Biochemist: The target is the ribonuclease E inhibitor RraB, from Gammaproteobacteria.

Target sequence: MNIRTFLLGLIIANSYAYGADMRDILGKKITLDSLNEMFQNIKNETSWNISGPMLWGYFFTHHEPQKLEQAAEVLIKQGYKYVDIYLSDKDDPNEPDIYWLHVEKVEIHSPKTLDKRNDELYIFANKYALDSYDGMDVGPVKQ

Starting minibinder: MSELERVRERFLAQGDDGSAQLLDSALADPDTRIRIREEGDLRIYILVIPTRSPLKVPLVIFVTDDEVVAELRETVR

Structural biologist: Every structure and outcome here is a model's prediction, plausible but unverified by experiment.

Biochemist: The first trial changes binder Ile34 to Val and Arg35 to Lys. Ile34 packs against target Ile42 and Trp48, while Arg35 lies on Phe59, Trp100 and Asp137 and pairs with Asp134. What happens?

Structural biologist: Predicted affinity holds steady, though the binder shifts. Valine keeps isoleucine's contacts, including a backbone hydrogen bond to target Val138. Lysine leaves the aromatics but stays with both aspartates, so these conservative substitutions seem tolerated.

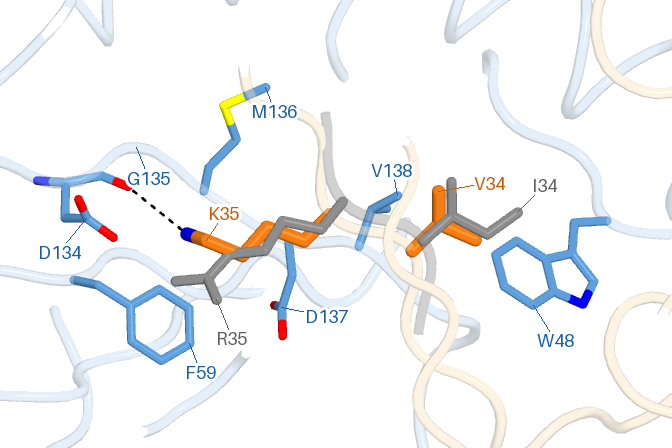
Ile34 to Val and Arg35 to Lys near target Trp48, Phe59 and Asp134, with old side chains gray, new ones orange and target residues blue. The close-ups each come from a single predicted structure, whose polar contacts are dashed; only those that persist from model to model count as bonds in the text.

Biochemist: What about binder Glu38 to Ile with Arg43 to Lys? Both original residues hydrogen-bond to target Ser34, and Glu38 also to Thr31.

Structural biologist: Predicted affinity falls sharply, and no reliable complex emerges. Isoleucine's side chain cannot form those bonds, though either substitution could be responsible.

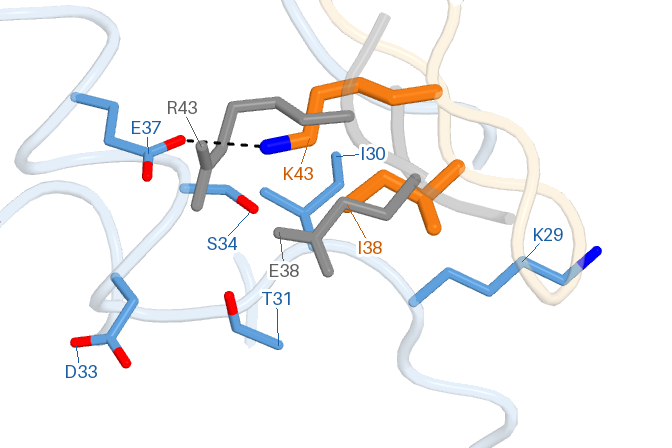
Glu38 to Ile and Arg43 to Lys near target Thr31, Ser34 and Glu37.

Biochemist: And binder Arg35 to Ala with Arg43 to Tyr? Arg35 covers the target's aromatic patch, and Arg43 lies along its Ser34 and Glu37.

Structural biologist: This is predicted to impair binding severely, leaving the placement uncertain. Losing two positive side chains beside acidic target residues may explain it.

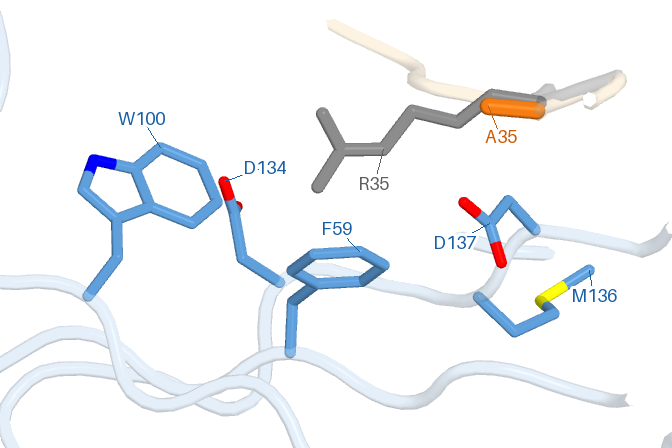
Arg35 to Ala near target Phe59, Trp100 and Asp134.

Biochemist: Binder Glu3 and Glu5 sit near like charges, target Glu37 and Glu45. Suppose both go to Ala?

Structural biologist: Expected affinity is about the same. Ala3 keeps a backbone bond to target Asn41. Binder Arg43 gains a salt bridge to target Glu37 while binder Arg8 loses one to Glu45, so the effects may cancel.

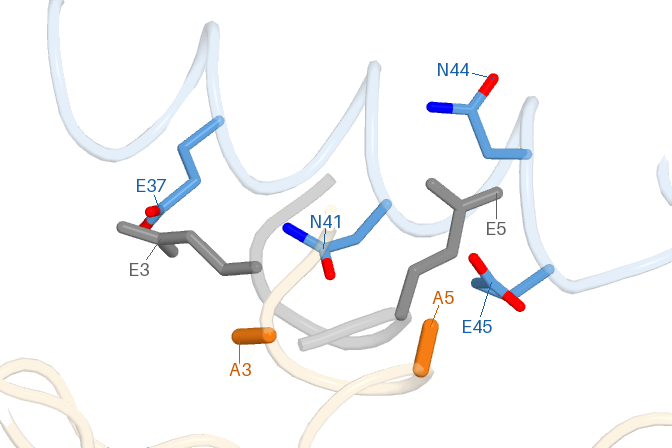
Glu3 to Ala and Glu5 to Ala near target Glu37, Asn41 and Glu45.

Biochemist: Next are binder Ser2 to Gly and Ile34 to Ala. The serine hydrogen-bonds to target Glu45, and the isoleucine meets Ile42 and Trp48.

Structural biologist: The pair is expected to reduce affinity greatly, with no dependable binding mode. Alanine may be too small where valine suffices, but the missing serine hydroxyl could also matter.

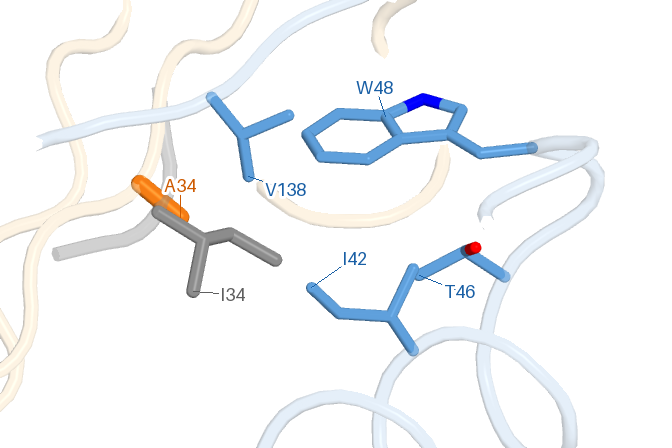
Ile34 to Ala near target Ile42, Trp48 and Val138.

Biochemist: What does binder Glu38 to Arg do alone, at the position bonded to target Thr31 and Ser34?

Structural biologist: Predicted affinity falls steeply, and the model finds no convincing fit. The site probably favors a hydrogen-bond acceptor over a long, positive donor, especially with target Lys29 nearby.

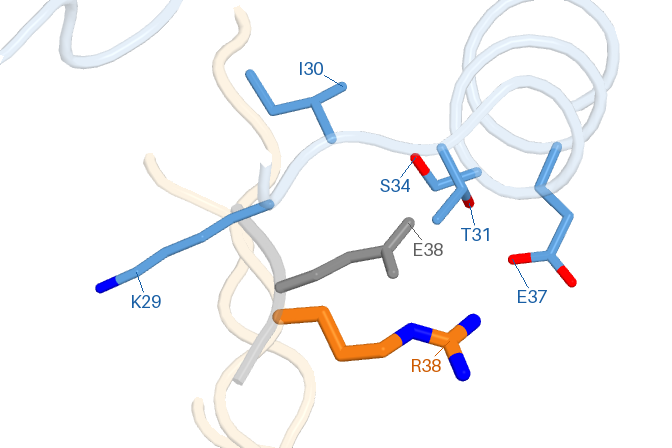
Glu38 to Arg near target Lys29, Thr31 and Ser34.

Biochemist: How about binder Ile44 to Arg? The isoleucine only grazes target Ile11.

Structural biologist: It is predicted to impair binding. Arginine finds no lasting partner, and binder Glu38 loses its hold on target Thr31, suggesting an indirect disturbance of the binder's sheet.

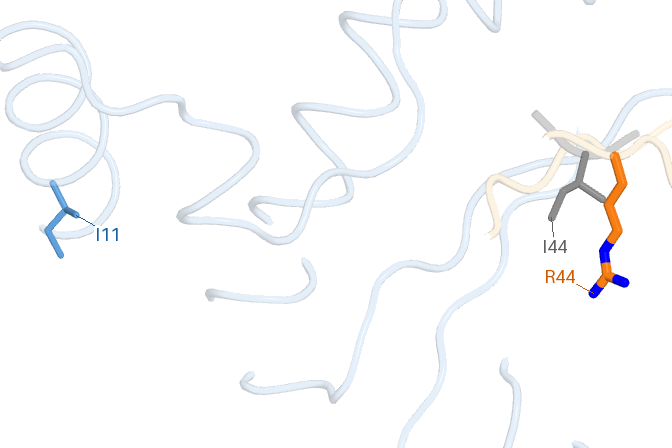
Ile44 to Arg near target Ile11.

Biochemist: And binder Ser2 to Thr, where the serine bonds to target Glu45?

Structural biologist: Predicted affinity rises, making this the current lead. Threonine keeps that bond, adds one to target Asn41, and nestles against Gln40, Asn41 and Asn44. Its extra methyl probably helps it fit the helix surface.

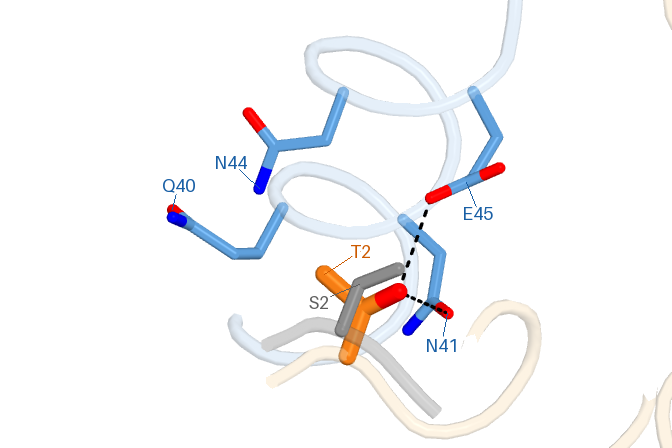
Ser2 to Thr near target Gln40, Asn41, Asn44 and Glu45.

Biochemist: On that lead, binder Ile36 goes to Leu and Glu38 to Gln. Ile36 rests on target Ser34 and Met38, and Glu38 bonds to Thr31 and Ser34.

Structural biologist: Together they are expected to enhance affinity, and both carry forward. Leu36 keeps the packing and adds a backbone bond to target Met136. Gln38 bonds to target Ser34 and the Thr31 backbone, and meets Lys29 and Ile30. Closer strand pairing may outweigh binder Arg35 losing its bridge to target Asp134, though neither substitution can be credited alone.

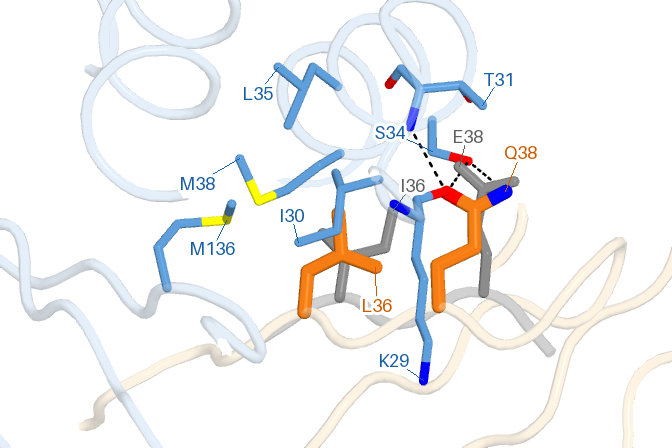
Ile36 to Leu and Glu38 to Gln near target Thr31, Ser34, Met38 and Met136.

Biochemist: Now binder Asp29 to Glu with Gln38 to His? Asp29 brushes target Trp48, while Gln38 holds the Lys29 to Thr31 loop.

Structural biologist: Predicted affinity falls. Glu29 remains peripheral. His38 bonds to the backbone of target Lys29 instead of Thr31, and binder Arg43 loses its bond to target Ser34. The rigid ring may suit this network less well.

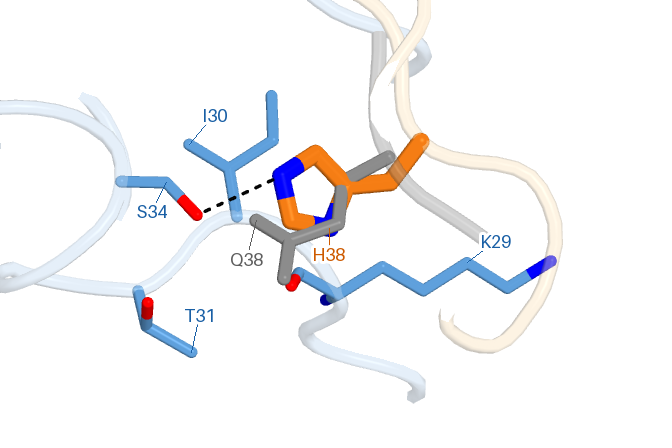
Gln38 to His near target Lys29, Thr31 and Ser34.

Biochemist: What of binder Leu36 to Ala and Gln38 to Pro? Leu36 contacts target Met38 and Met136, and Gln38 bonds to Thr31 and Ser34.

Structural biologist: They are predicted to impair binding heavily, with no trustworthy arrangement. Alanine removes hydrophobic bulk, and proline likely distorts the strand while sacrificing glutamine's bonds.

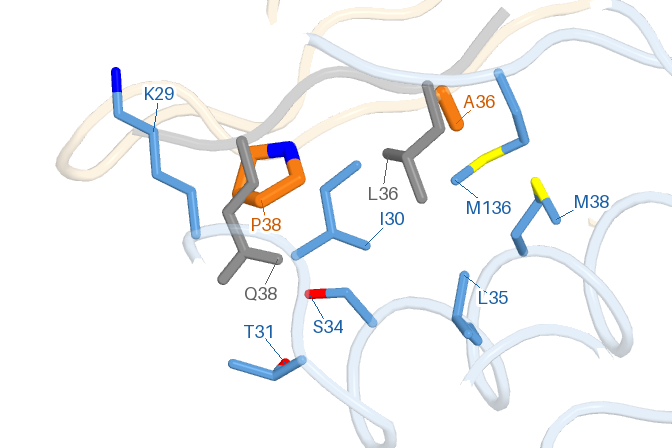
Leu36 to Ala and Gln38 to Pro, overlaid on the earlier pose near target Thr31, Ser34 and Met38.

Biochemist: Then binder Pro58 to Glu and Glu71 to Val? Neither original residue touches the target consistently in the current lead.

Structural biologist: Predicted affinity rises, and both join the lead. Glu58 stays clear, Val71 skims target Met1, and binder Glu39 now meets target Lys29. These contacts explain little, but both substitutions could favor the binder's own strands.

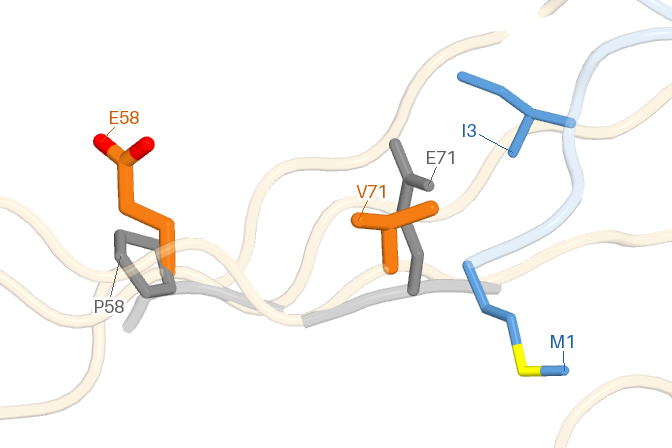
Pro58 to Glu and Glu71 to Val near target Met1 and Ile3, with the old binder overlaid on the new pose.

Biochemist: Consider binder Leu36 to Glu with Glu67 to Leu. Leu36 sits against target Ser34, Met38 and Met136, while Glu67 has no regular partner.

Structural biologist: Expect this to reduce affinity drastically, as the model cannot place the binder reliably. Burying a charge between methionines is the likelier cause.

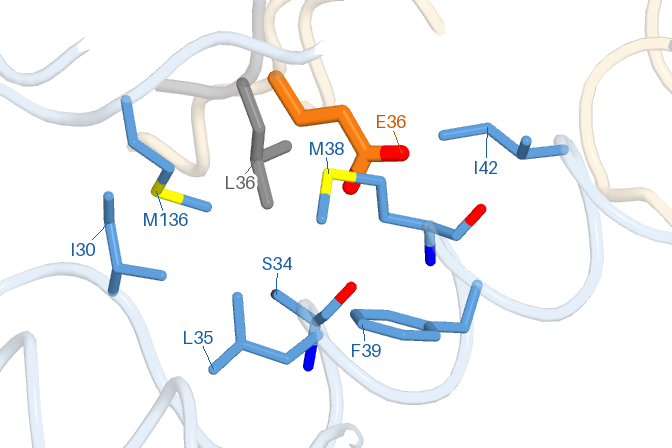
Leu36 to Glu, overlaid on the earlier pose near target Leu35, Met38 and Met136.

Biochemist: And binder Glu39 to Arg with Leu42 to Glu? Glu39 forms a salt bridge with target Lys29, and Leu42 lightly touches Leu7 and Ala13.

Structural biologist: Predicted affinity hardly moves, so the lead stands. Neither new residue engages the target steadily, while binder Arg37 gains contact with target Trp100. The bridge appears dispensable.

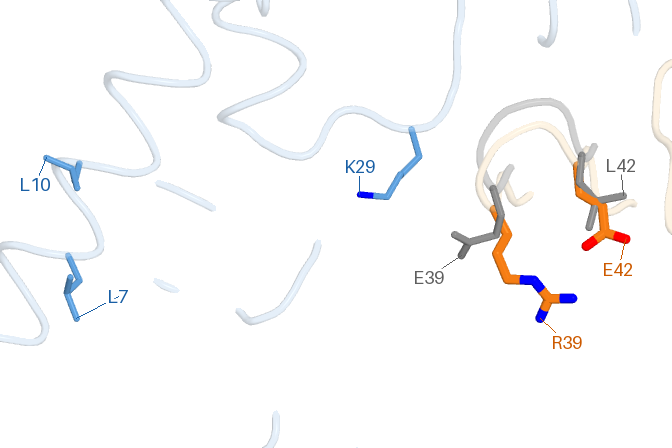
Glu39 to Arg and Leu42 to Glu near target Leu7 and Lys29.

Biochemist: What if binder Leu42 and Val71 both go to Thr? They only graze the target's N-terminal segment.

Structural biologist: That is predicted to impair binding. Neither threonine makes lasting contact, and binder Gln38 and Glu39 loosen from target Thr31 and Lys29. The cause is unclear, since similar losses are tolerated in the previous trial.

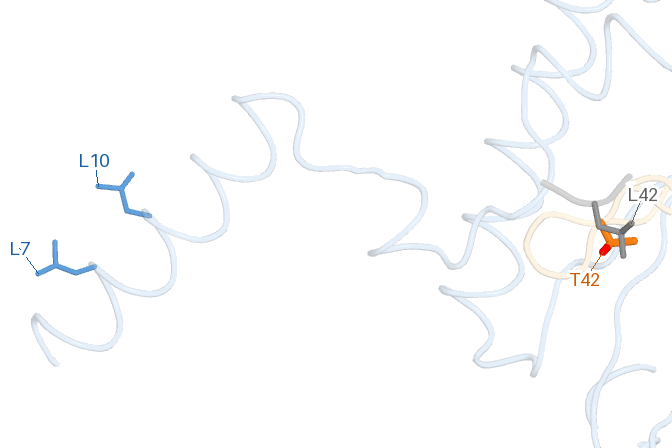
Leu42 to Thr near target Leu7 and Leu10.

Biochemist: How do binder Glu5 to Gly and Val63 to Ala fare? Glu5 lies against target Glu45, and Val63 has no steady contact.

Structural biologist: They are expected to enhance affinity and enter the current lead. Gly5 scarcely reaches target Glu45, and Ala63 stays clear. Reduced repulsion may contribute, but the earlier alanine pair removes the same charge without a gain, so that explanation is incomplete.

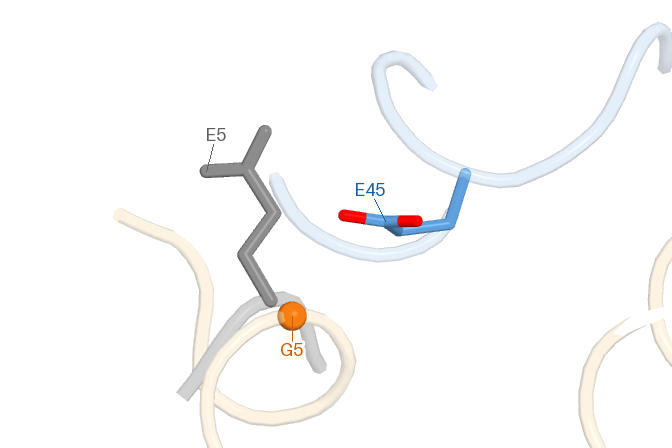
Glu5 to Gly beside target Glu45.

Biochemist: And binder Arg73 to Leu, where the arginine has no consistent target partner?

Structural biologist: Predicted affinity is essentially unchanged, and the lead keeps arginine. Leucine also stays off the interface, which probably explains it.

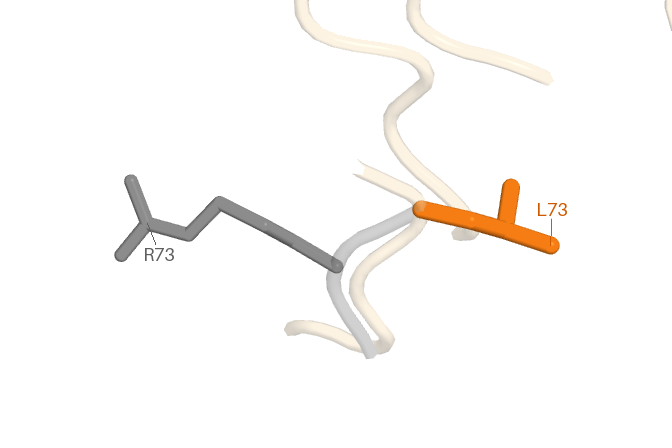
Arg73 to Leu, with the old binder overlaid on the new pose and no target residue close enough to draw.

Biochemist: What about binder Leu4 to Gln with Gln38 to Glu? Leu4 lies against target Asn41 and Glu45, and Gln38 bonds to Thr31 and Ser34.

Structural biologist: Predicted affinity falls a long way. Glu38 keeps those bonds, but Gln4's backbone bond moves from target Asn41 to Glu45, and binder Thr2 loses its grip on that helix. Since earlier leads tolerate Glu38, Gln4 is the stronger suspect.

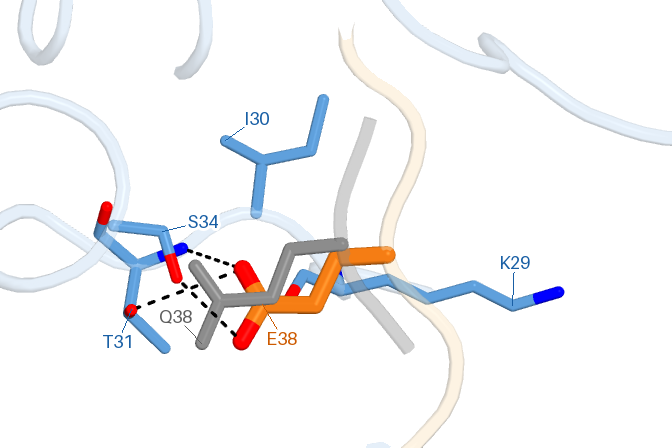
Gln38 to Glu near target Lys29, Thr31 and Ser34, with the old binder overlaid on the new pose.

Biochemist: Which design is best overall?

Structural biologist: The one carrying Thr2, Gly5, Leu36, Gln38, Glu58, Ala63 and Val71. Its predicted affinity is far above the starting design's, with a confidently modelled interface.

Final sequence: MTELGRVRERFLAQGDDGSAQLLDSALADPDTRIRLRQEGDLRIYILVIPTRSPLKVELVIFATDDEVVAVLRETVR

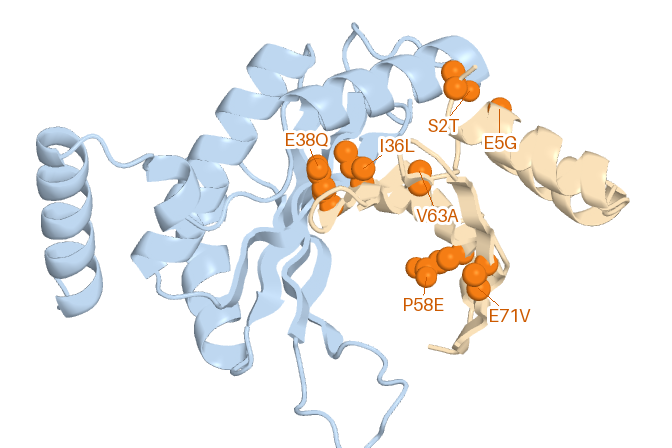
The final complex, with the target pale blue, the binder pale orange and side chains that differ from the start as orange spheres.

Biochemist: So what does this target want?

Structural biologist: The predictions favor a binder strand whose backbone pairs with target Met136 and Val138. It carries hydrophobic side chains at 34 and 36, facing target Ile42, Trp48 and Met38, and positive ones at 33, 35 and 37, near target Asp134 and Asp137. Binder position 38 suits glutamine or glutamate, bonding to target Thr31 and Ser34, with binder Arg43 alongside. At the binder's N-terminus, Thr2 and Leu4 hold the target helix around Asn41 and Glu45.

They disfavor arginine at binder position 38 or 44. On the less certain evidence of paired substitutions, they also argue against alanine at 34, 35 or 36, a charge at 36, isoleucine, histidine or proline at 38, replacing Arg43, and glutamine at 4.